# Recognition of a Bacterial Pyrophosphokinase by a Nanobody: A Case Study

The target is 2-amino-4-hydroxy-6-hydroxymethyldihydropteridine pyrophosphokinase from Bacteroidia.

Target sequence: MARALVLLGGNEAKTRRLIELAVEKIDLEIGNIVRRSSLYESAPWGFESDSNFLNCVIEVYIENIEPQSLLNKVLGIEKELGRKRQAAGGYLSRPIDIDILFIDNMVIETEKLRLPHPRLHLRRFTLLPLNEYWSDWYHPVLGKTLSELLNECEDRGFVQRLA

Starting nanobody: QVQLQESGGGLVQAGGSLRLSCAASGTISSFYAIGWYRQAPGKERELVAGIFGDGSIKYADSVKSRFTISRDNAKNTVYLQMNSLKPEDTAVYYCAAQLRRRAWGPYWGQGTQVTVSS

Predicted starting complex, target first:
């Protein structure tokens, strides 16, 4: 039994609904959802255009973990939920993003999969929901807890926990 | 995951022109956005111009009407035509790419120096 931390999010009016659909699909197709953070709202930056993002972290228990298979399943769920958006949308929105942050203390550095996620420690929109329940979780590469990484994070972007 | 190579920088007199190029690995028409940032000494890196996946374009107010961004999808290359250059345009210009809308941060090129002398 392996523990995966997964980030779910998007920046559309239907993001809350899409997160619920993704949680249902993960629970059916991947593993048991044991814990889920609150939703966190964050401001766009860079090339991002106009809508705030919503993100949450879930903890999933998975039997017989195979990391590449997990990545493939996650990408499949993103595509399924995105296909309902094809008739309505252009390039400007991805309806939902699902990112694998950790699988236990695994360190993986392949062309297709990097674990822990190589950028999770750089952004408050990820570190704040991670610190809701997993503040003592140890980052096996950086040698620090998630609370230590949050305290060191230089990202000062707006992030707010929602009810 | 994406490599970006800038070229075309250099020294130019005020009022002159330069054309920057950025060759990208991968299919740039599938990116959420690709474009240019710049950083002058002692200042923060700022957006100059970007092309989004749907073809829409965004410019910083300070360069609007003087700079033109374009892309060649077959060559996976984005261009910045800079006209009527001013000393204030002196900076390192970085190609930047954002593969998905929820960016973990842009991927950056190495940068190319543009120096505008008076």
């Amino acid at each position: 039994m392996a523990r995966a931390l997964v980030l779910l999010g998007g920046n559309e009016a239907k993001t809350r609904r899409l997160i619920e659909l993704a949680v249902e699909k993960i629970d059916l197709e991947i593993g048991n959802i044991v814990r889920r953070s609150s939703l966190y709202e964050s401001a766009p930056w860079g090339f991002e255009s106009d809508s705030n993002f919503l993100n949450c972290v879930i903890e999933v228990y998975i039997e017989n973990i195979e990391p590449q298979s997990l990545l493939n399943k996650v990408l499949g769920i993103e595509k399924e939920l995105g296909r309902k958006r094809q008739a309505a949308g252009g390039y400007l929105s991805r309806p939902i993003d699902i990112d694998i942050l950790f699988i236990d203390n695994m360190v993986i550095e392949t062309e297709k999969l990097r674990l822990p996620h190589p950028r999770l420690h750089l952004r408050r929109f990820t570190l704040l929901p991670l610190n809701e329940y997993w503040s003592d979780w140890y980052h096996p590469v950086l040698g620090k807890t998630l609370s230590e990484l949050l305290n060191e994070c230089e990202d000062r972007g707006f992030v707010q926990r929602l009810a | 995951q994406v490599q970006l190579q800038e070229s075309g920088g250099g020294l130019v007199q005020a009022g002159g022109s330069l054309r920057l190029s950025c060759a990208a690995s991968g299919t740039i028409s599938s990116f959420y956005a690709i474009g240019w940032y710049r950083q002058a000494p002692g200042k923060e890196r700022e957006l100059v111009a970007g092309i989004f996946g749907d073809g829409s374009i965004k410019y910083a107010d300070s360069v609007k009407s003087r700079f033109t961004i374009s892309r060649d999808n077959a060559k996976n290359t984005v261009y910045l035509q800079m006209n009527s250059l001013k000393p204030e345009d002196t900076a390192v210009y970085y190609c930047a790419a954002q593969l998905r809308r929820r960016a973990w941060g842009p991927y950056w090129g190495q940068g190319t120096q543009v120096t505008v002398s008076s």

Every structure and every binding outcome described here is computed; no laboratory measurement of affinity stands behind any of them.

## p.Ser56Asn

When p.Ser56Asn is introduced into the working design, binding to the target is predicted to hold steady. Residue numbers run sequentially along each chain, so position 56 is simply the fifty-sixth residue of the nanobody, in CDR2. The binder's Ser56 has no steady contact with the target, and Asn56 gains none. One small polar side chain replaces another at a place the target does not feel, which probably explains the result. The working design stays as it is.

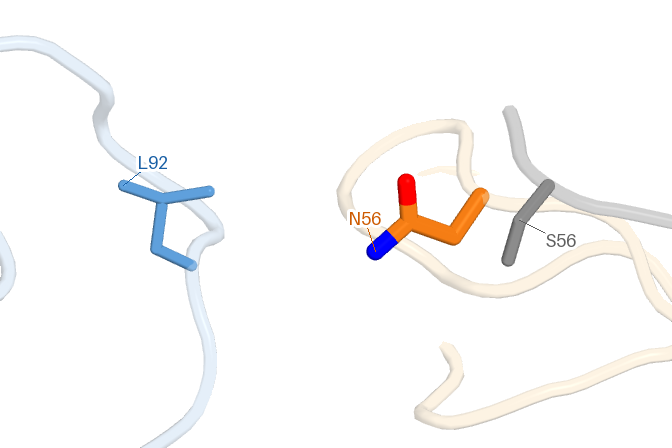
The binder's p.Ser56Asn mutation, with the old side chain in gray, the new one in orange and the target's Leu92 in blue. Throughout, dashed lines are the polar contacts of just the one model drawn; the text goes by what most predictions agree on, which may be fewer bonds.

## p.Ser30Leu with p.Asp54Asn

Introducing p.Ser30Leu and p.Asp54Asn into the binder is predicted to leave its affinity for the target unchanged. Ser30, in CDR1, makes no steady contact with the target, while Asp54, in CDR2, only grazes the target's Tyr91. The variant's own placement of both side chains is uncertain, so their new surroundings cannot be described. Little contact is at stake at either position, which fits a neutral result. Neither mutation is carried forward.

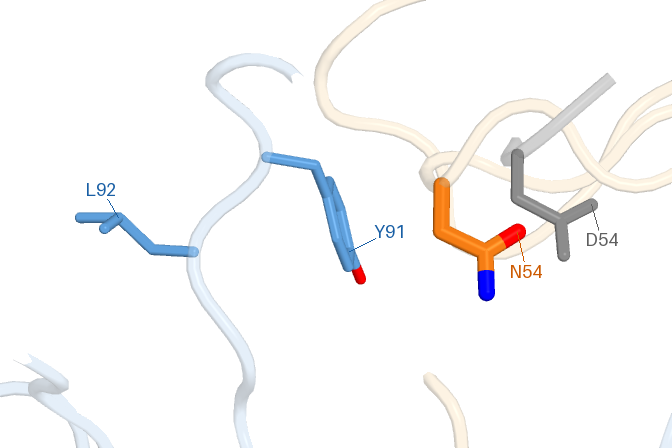
The binder's p.Asp54Asn mutation near the target's Tyr91 and Leu92.

## p.Ala103Ile

The likely effect of p.Ala103Ile is that binding gets stronger, according to the prediction. Position 103 lies in CDR3. Ala103 offers the target only a hydrogen bond from its backbone to Arg123; Ile103 instead rests its side chain against the target's His117 and Leu120.

The modelled pose shifts as well. The binder's Gln98 leaves the target's Phe47 for Trp45, and Arg101 forms salt bridges with the target's Glu78 and Asp99, while Arg100 loses its own salt bridge with Glu78. The larger nonpolar side chain probably helps by filling space that alanine leaves empty, though the shift may contribute too. The mutation joins the working design.

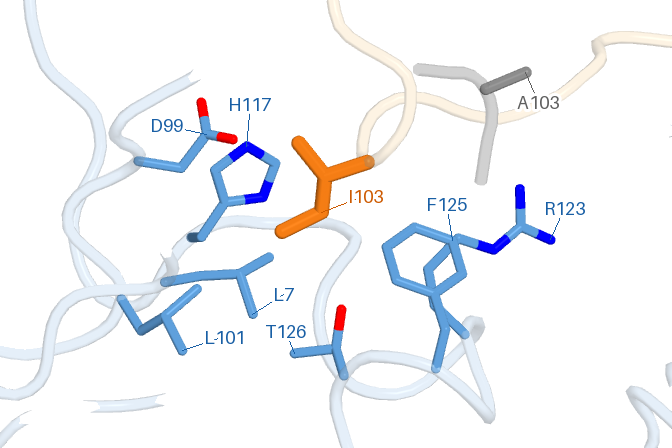
The binder's p.Ala103Ile mutation, with the old binder laid onto the new pose, beside the target's Leu7, Asp99, Leu101, His117, Arg123, Phe125 and Thr126.

## p.Gln98Trp with p.Arg100Gln

When p.Gln98Trp and p.Arg100Gln are introduced into the working design, binding to the target is predicted to be weakened. Both positions are in CDR3. Gln98 sits against the target's Trp45 and Glu48, and Arg100 makes a backbone hydrogen bond to the target's Arg94. The model does not settle where Trp98 and Gln100 go. A bulky indole may be hard to fit where glutamine sits, but the mutations arrive together and the loss cannot be assigned to either. The working design is kept.

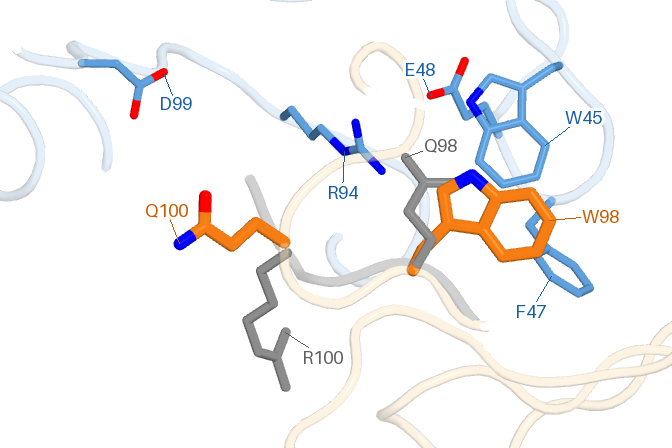
The binder's p.Gln98Trp and p.Arg100Gln mutations, laid onto the earlier design's pose, near the target's Trp45, Phe47, Glu48, Arg94 and Asp99.

## p.Ile103Trp with p.Tyr107Ala

With p.Ile103Trp and p.Tyr107Ala, the binder is predicted to bind the target less tightly. Ile103 packs against the target's His117 and Leu120. Trp103 reaches much further, touching Leu7, Asp99, Leu101, Arg119, Phe125 and Thr126 as well, with a hydrogen bond to Asp99. Tyr107, also in CDR3, packs on the target's Arg119, whereas Ala107 touches nothing steadily.

The pose moves, and the binder's Arg101 gives up its salt bridges with the target's Glu78 and Asp99. Losing these charge pairs is a plausible reason for the decline, despite tryptophan's wide reach. The pair is not carried forward.

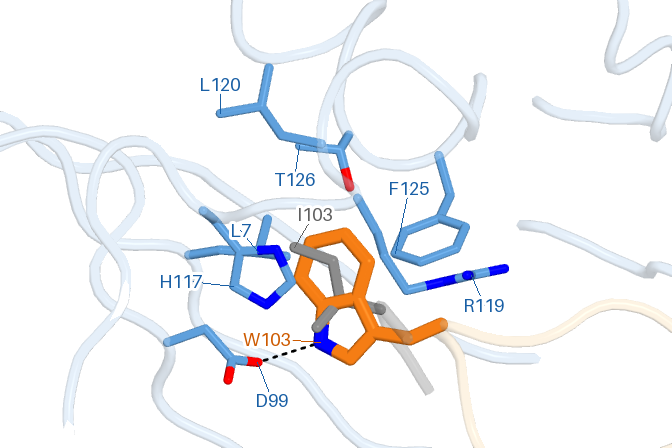
The binder's p.Ile103Trp mutation beside the target's Leu7, Asp99, His117, Arg119, Leu120, Phe125 and Thr126.

## p.Arg100Leu with p.Trp104Glu

When p.Arg100Leu and p.Trp104Glu are introduced into the working design, binding to the target is predicted to improve. Arg100 holds the target's Arg94 through a backbone hydrogen bond; Leu100 merely skims Arg94 and Asp97. Trp104, another CDR3 residue, packs over the target's Arg114, His117, Pro118 and Arg119. Glu104 trades that packing for a hydrogen bond to His117 and keeps the backbone hydrogen bond to Arg119.

Together the mutations make this part of the loop less positive where the target presents several arginines, which plausibly helps. How much each contributes is unknown. Both enter the working design.

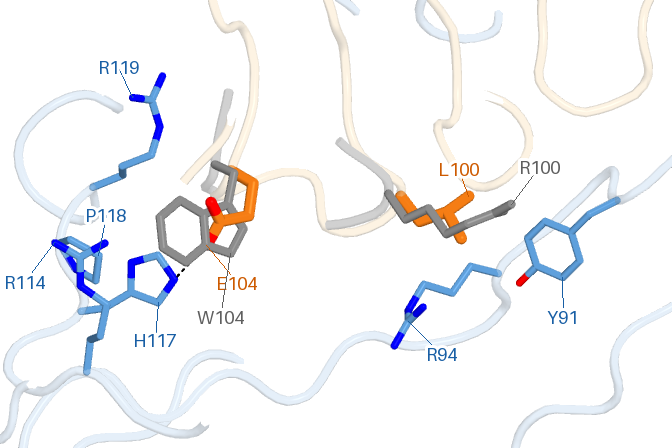
The binder's p.Arg100Leu and p.Trp104Glu mutations among the target's Tyr91, Arg94, Arg114, His117, Pro118 and Arg119.

## p.Ile103Asn

Introducing p.Ile103Asn into the binder is predicted to decrease its affinity for the target by a large margin. The isoleucine's contact with the target's His117 and Leu120 is in place beforehand; no reliable position emerges for Asn103. With only this residue changed, the loss belongs to position 103. Asparagine is polar and lacks isoleucine's greasy surface, so it is probably a poor substitute in this pocket. The working design keeps Ile103.

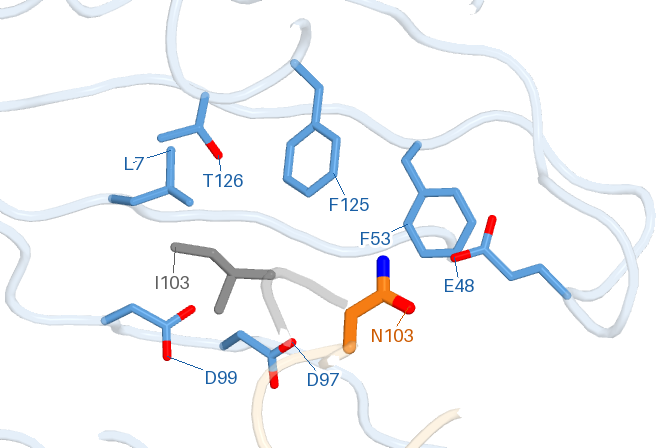
The binder's p.Ile103Asn mutation, laid onto the earlier design's pose, near the target's Leu7, Glu48, Phe53, Asp97, Asp99, Phe125 and Thr126.

## p.Phe52Asn with p.Glu104Lys

The likely effect of p.Phe52Asn and p.Glu104Lys is that binding gets much weaker, as the model predicts it. Phe52, in CDR2, packs on the target's Phe47. Glu104 hydrogen-bonds to the target's His117 and, through its backbone, to Arg119. Neither replacement can be placed with assurance. Lysine reverses the charge at 104 close to the target's arginines, so repulsion is a likely contributor, but the pair does not separate this from the change at 52. The working design is unchanged.

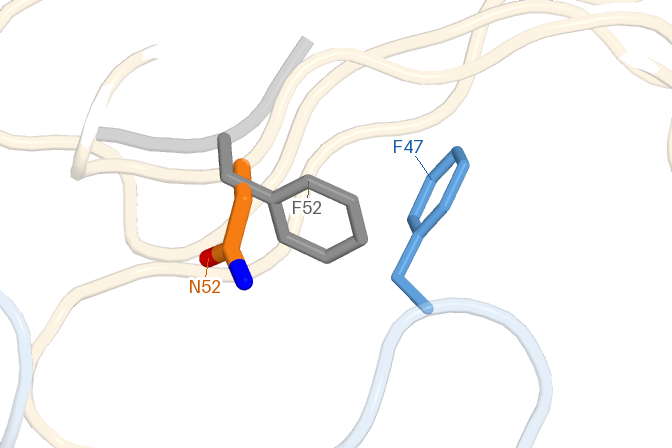
The binder's p.Phe52Asn mutation, laid onto the earlier design's pose, near the target's Phe47.

## p.Ala33Tyr with p.Tyr107Leu

When p.Ala33Tyr and p.Tyr107Leu are introduced into the working design, binding to the target is predicted to be weakened. Ala33, in CDR1, lies against the target's Phe47, and so does Tyr33. At 107 the difference is sharper: the tyrosine packs on the target's Arg119, but Leu107 has no steady partner.

The binder's Pro106 also loses its backbone hydrogen bond to Arg119, while Tyr32 gains a hydrogen bond to the target's Asn11 and Glu104 a backbone one to Arg123. The lost aromatic contact with Arg119 may matter most, though the pairing leaves this open. Neither mutation is retained.

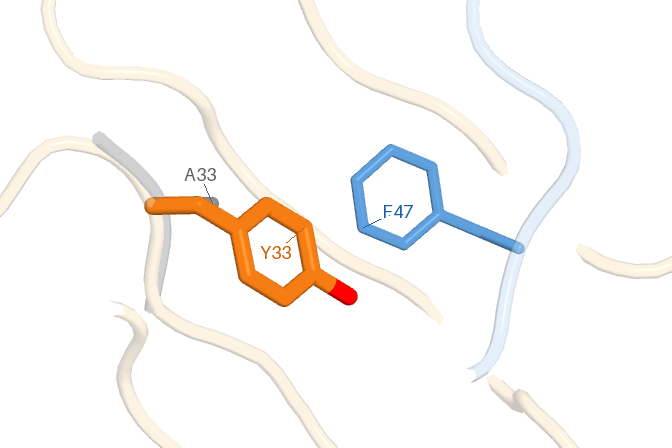
The binder's p.Ala33Tyr mutation, with the old binder laid onto the new pose, near the target's Phe47.

## p.Tyr107Gly

With p.Tyr107Gly, the binder is predicted to bind the target less tightly. This variant isolates position 107. The tyrosine's packing on the target's Arg119 vanishes, since glycine has no side chain to offer, and the neighbouring Pro106 of the binder loses its backbone hydrogen bond to the same arginine. An aromatic ring can sit favourably against a positively charged arginine, and its removal probably accounts for the decline. Tyr107 remains in the working design.

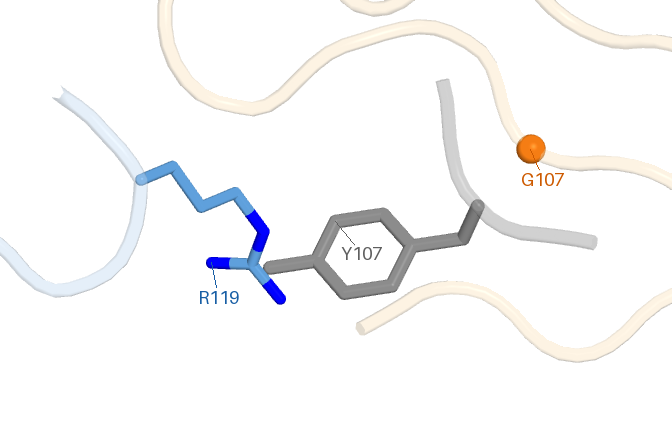
The binder's p.Tyr107Gly mutation near the target's Arg119.

## p.Ile34Phe

When p.Ile34Phe is introduced into the working design, binding to the target is predicted to decline. Ile34 is a CDR1 residue at the margin of the interface, where it comes only lightly against the target's Phe47. Phe34 does the same, and no other contact changes. The contacts therefore do not explain the result; the larger ring may simply fit less comfortably at this position. The working design keeps isoleucine here.

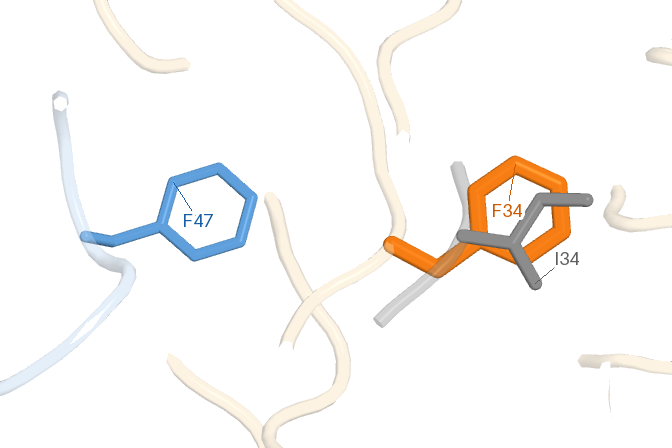
The binder's p.Ile34Phe mutation near the target's Phe47.

## p.Gly53Leu with p.Tyr107Met

Introducing p.Gly53Leu and p.Tyr107Met into the binder is predicted to decrease its affinity for the target. Gly53, in CDR2, has a marginal contact with the target's Tyr91, which Leu53 exchanges for an equally marginal one with Leu92. Tyr107 again packs on the target's Arg119, and Met107 does not. The binder's Pro106 loses its backbone hydrogen bond to Arg119, while Glu104 gains one to Arg123. Methionine has length but no aromatic ring, a likely part of the loss, although Leu53 cannot be excluded. The working design stands.

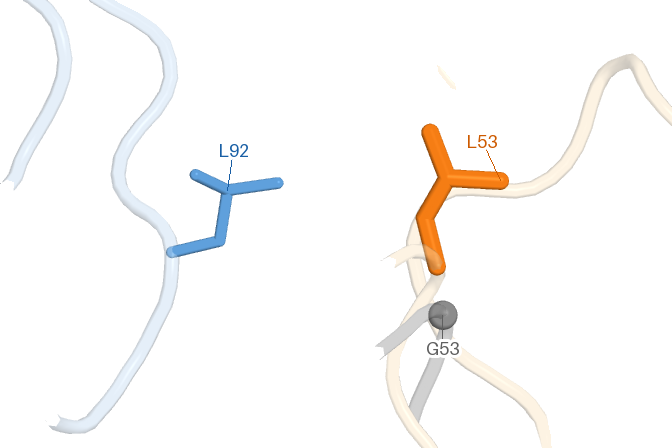
The binder's p.Gly53Leu mutation near the target's Leu92.

## p.Arg101Gln with p.Ile103Val

The likely effect of p.Arg101Gln and p.Ile103Val is that binding gets much weaker, by the model's estimate. Arg101, in CDR3, forms salt bridges with the target's Glu78 and Asp99, while also lying near the like-charged Arg94. Ile103 packs on the target's His117 and Leu120. The variant's pose is too uncertain to show what replaces these contacts. Glutamine carries no charge and cannot form the salt bridges, a probable cause of the loss; valine's smaller bulk may add to it. Neither mutation is kept.

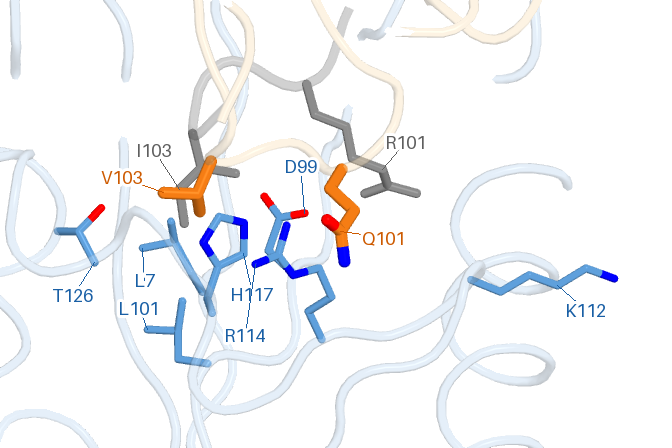
The binder's p.Arg101Gln and p.Ile103Val mutations near the target's Leu7, Asp99, Leu101, Lys112, Arg114, His117 and Thr126.

## p.Ile103Glu with p.Pro106Leu

When p.Ile103Glu and p.Pro106Leu are introduced into the working design, binding to the target is predicted to be greatly weakened. Ile103 packs on the target's His117 and Leu120. Pro106, further along CDR3, packs on the target's Trp45 and Arg123 and makes a backbone hydrogen bond to Arg119. The model gives no dependable placement for either new residue. Putting a charged side chain where a nonpolar one packs is probably costly, but the contribution of Leu106 is unresolved. The working design is retained.

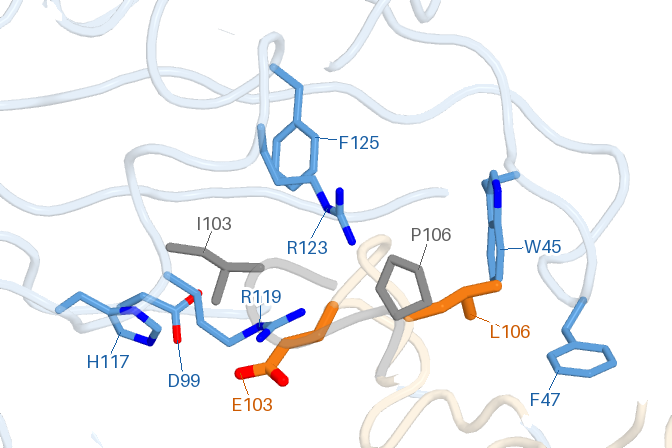
The binder's p.Ile103Glu and p.Pro106Leu mutations, laid onto the earlier design's pose, near the target's Trp45, Phe47, Asp99, His117, Arg119, Arg123 and Phe125.

## p.Ile103Glu with p.Glu104Phe

With p.Ile103Glu and p.Glu104Phe, the binder is predicted to bind the target far less tightly. The pair in effect moves the acidic residue one step back along CDR3 and puts an aromatic one in its place. At stake are Ile103's packing on the target's His117 and Leu120, and Glu104's hydrogen bond to His117. Where the new side chains settle is unclear. The order of greasy then acidic residues probably matters here, though the separate effects remain unknown. Neither mutation is adopted.

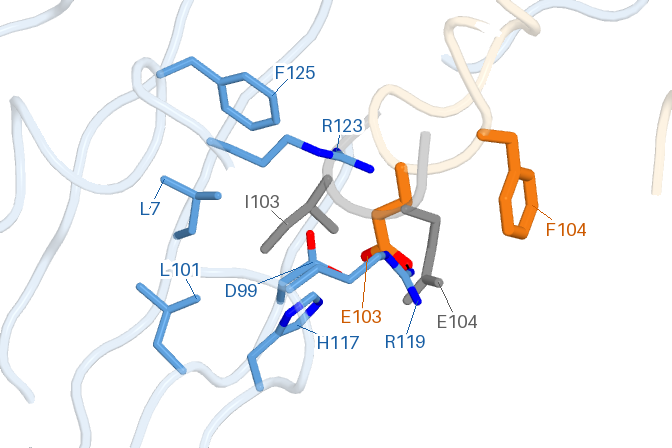
The binder's p.Ile103Glu and p.Glu104Phe mutations near the target's Leu7, Asp99, Leu101, His117, Arg119, Arg123 and Phe125.

## p.Gly35Arg with p.Tyr107His

When p.Gly35Arg and p.Tyr107His are introduced into the working design, binding to the target is predicted to hold steady. Gly35, in CDR1, scarcely meets the target's Phe47, whereas Arg35 packs on Gly46. His107 still packs on the target's Arg119, as Tyr107 does.

Elsewhere the binder's Glu104 gains a salt bridge with Arg119, while Tyr37 loses its contact with the target's Trp45 and Phe52 its contact with Phe47. Histidine is also aromatic, which may be why the contact at 107 survives. Gains and losses appear to balance, and the working design is not changed.

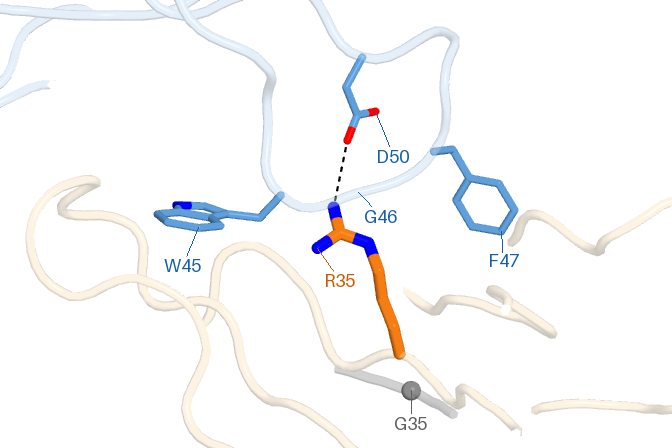
The binder's p.Gly35Arg mutation, with the old binder laid onto the new pose, near the target's Trp45, Gly46, Phe47 and Asp50.

## p.Leu99Gly

Introducing p.Leu99Gly into the binder is predicted to increase its affinity for the target. Leu99 is a CDR3 residue with no steady target contact, and Gly99 comes only marginally near the target's Arg94. Nearby, the binder's Arg102 gains a hydrogen bond to the target's Asn55, but also approaches the like-charged Arg123. These changes explain the gain only in part; removing an idle nonpolar side chain may let the loop settle better. Gly99 enters the working design.

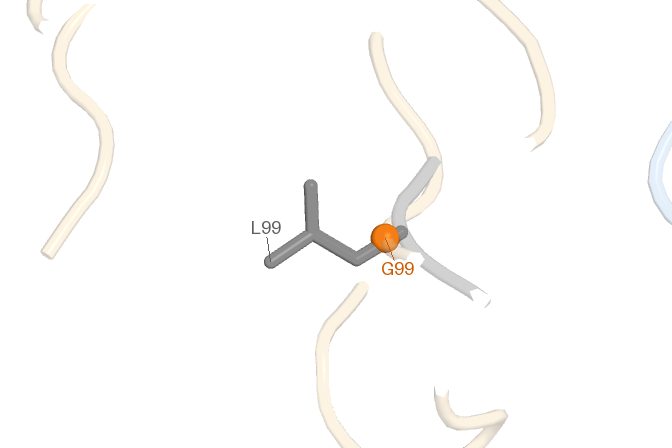
The binder's p.Leu99Gly mutation, with no target residue close enough to be drawn.

## p.Ile34Leu with p.Phe52Lys

The likely effect of p.Ile34Leu and p.Phe52Lys is that binding gets stronger, again as a prediction. Leu34 keeps the same light touch on the target's Phe47 as Ile34. At 52, phenylalanine's packing on Phe47 gives way to lysine's packing on the target's Glu48. The binder's Ala33 also comes to rest on Glu48, while Arg102 gives up a salt bridge with it. A positive side chain beside an acidic one is a plausible source of the gain, but the share due to Leu34 is not known. Both mutations are carried forward.

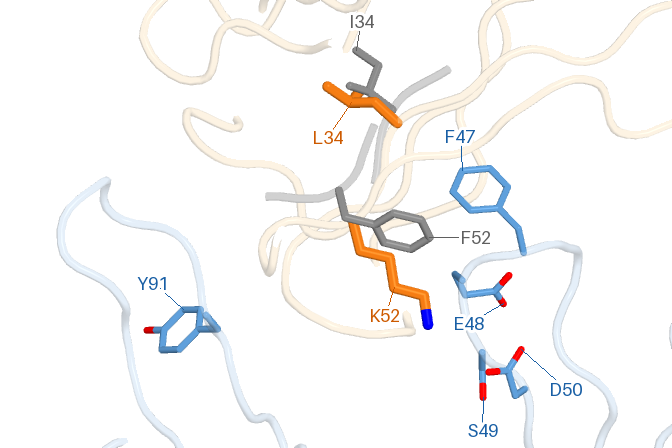
The binder's p.Ile34Leu and p.Phe52Lys mutations near the target's Phe47, Glu48, Ser49, Asp50 and Tyr91.

## The Final Design

The last working design is the overall best, and is predicted to bind far better than the starting nanobody. It combines p.Ile34Leu, p.Phe52Lys, p.Leu99Gly, p.Arg100Leu, p.Ala103Ile and p.Trp104Glu.

Final nanobody: QVQLQESGGGLVQAGGSLRLSCAASGTISSFYALGWYRQAPGKERELVAGIKGDGSIKYADSVKSRFTISRDNAKNTVYLQMNSLKPEDTAVYYCAAQGLRRIEGPYWGQGTQVTVSS

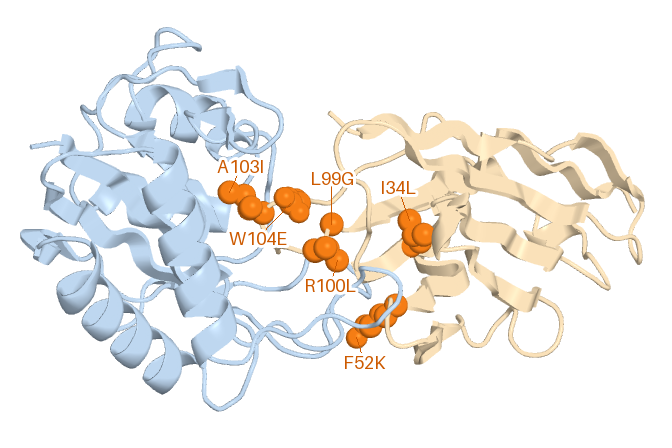
The whole final complex, with the target in pale blue, the binder in pale orange and the side chains that differ from the start as orange spheres.

## What This Target Wants from a Binder

The predictions favor a binder whose CDR3 carries most of the interface. Position 103 wants a nonpolar side chain of isoleucine's size, packed in the final model against the target's Asp99, His117 and Phe125. Asparagine alone is predicted to be very costly there; glutamate, valine and tryptophan also fare poorly, though always in company with another mutation.

Position 107 wants an aromatic residue against the target's Arg119. Glycine alone weakens predicted binding, and alanine, leucine and methionine appear only in weakened pairs, whereas histidine keeps the contact in a neutral one. Position 101 favors arginine, which pairs with the target's acidic Glu78 and Asp99, although its one replacement comes together with a change at 103.

Near the target's Arg114, His117 and Arg119, an acidic residue at 104 looks suitable and a basic one risky, with the caveat that every change there is paired. At 52, lysine beside the target's Glu48 is promising on the same terms. Glycine at 99 is favored on its own evidence, while phenylalanine at 34 is best avoided, for reasons the contacts do not show.

The broader lesson is to match charge and polarity to each patch of the target, and not to equate wider contact with stronger predicted binding: Trp103 touches more of the target than Ile103, yet its variant is predicted to be weaker.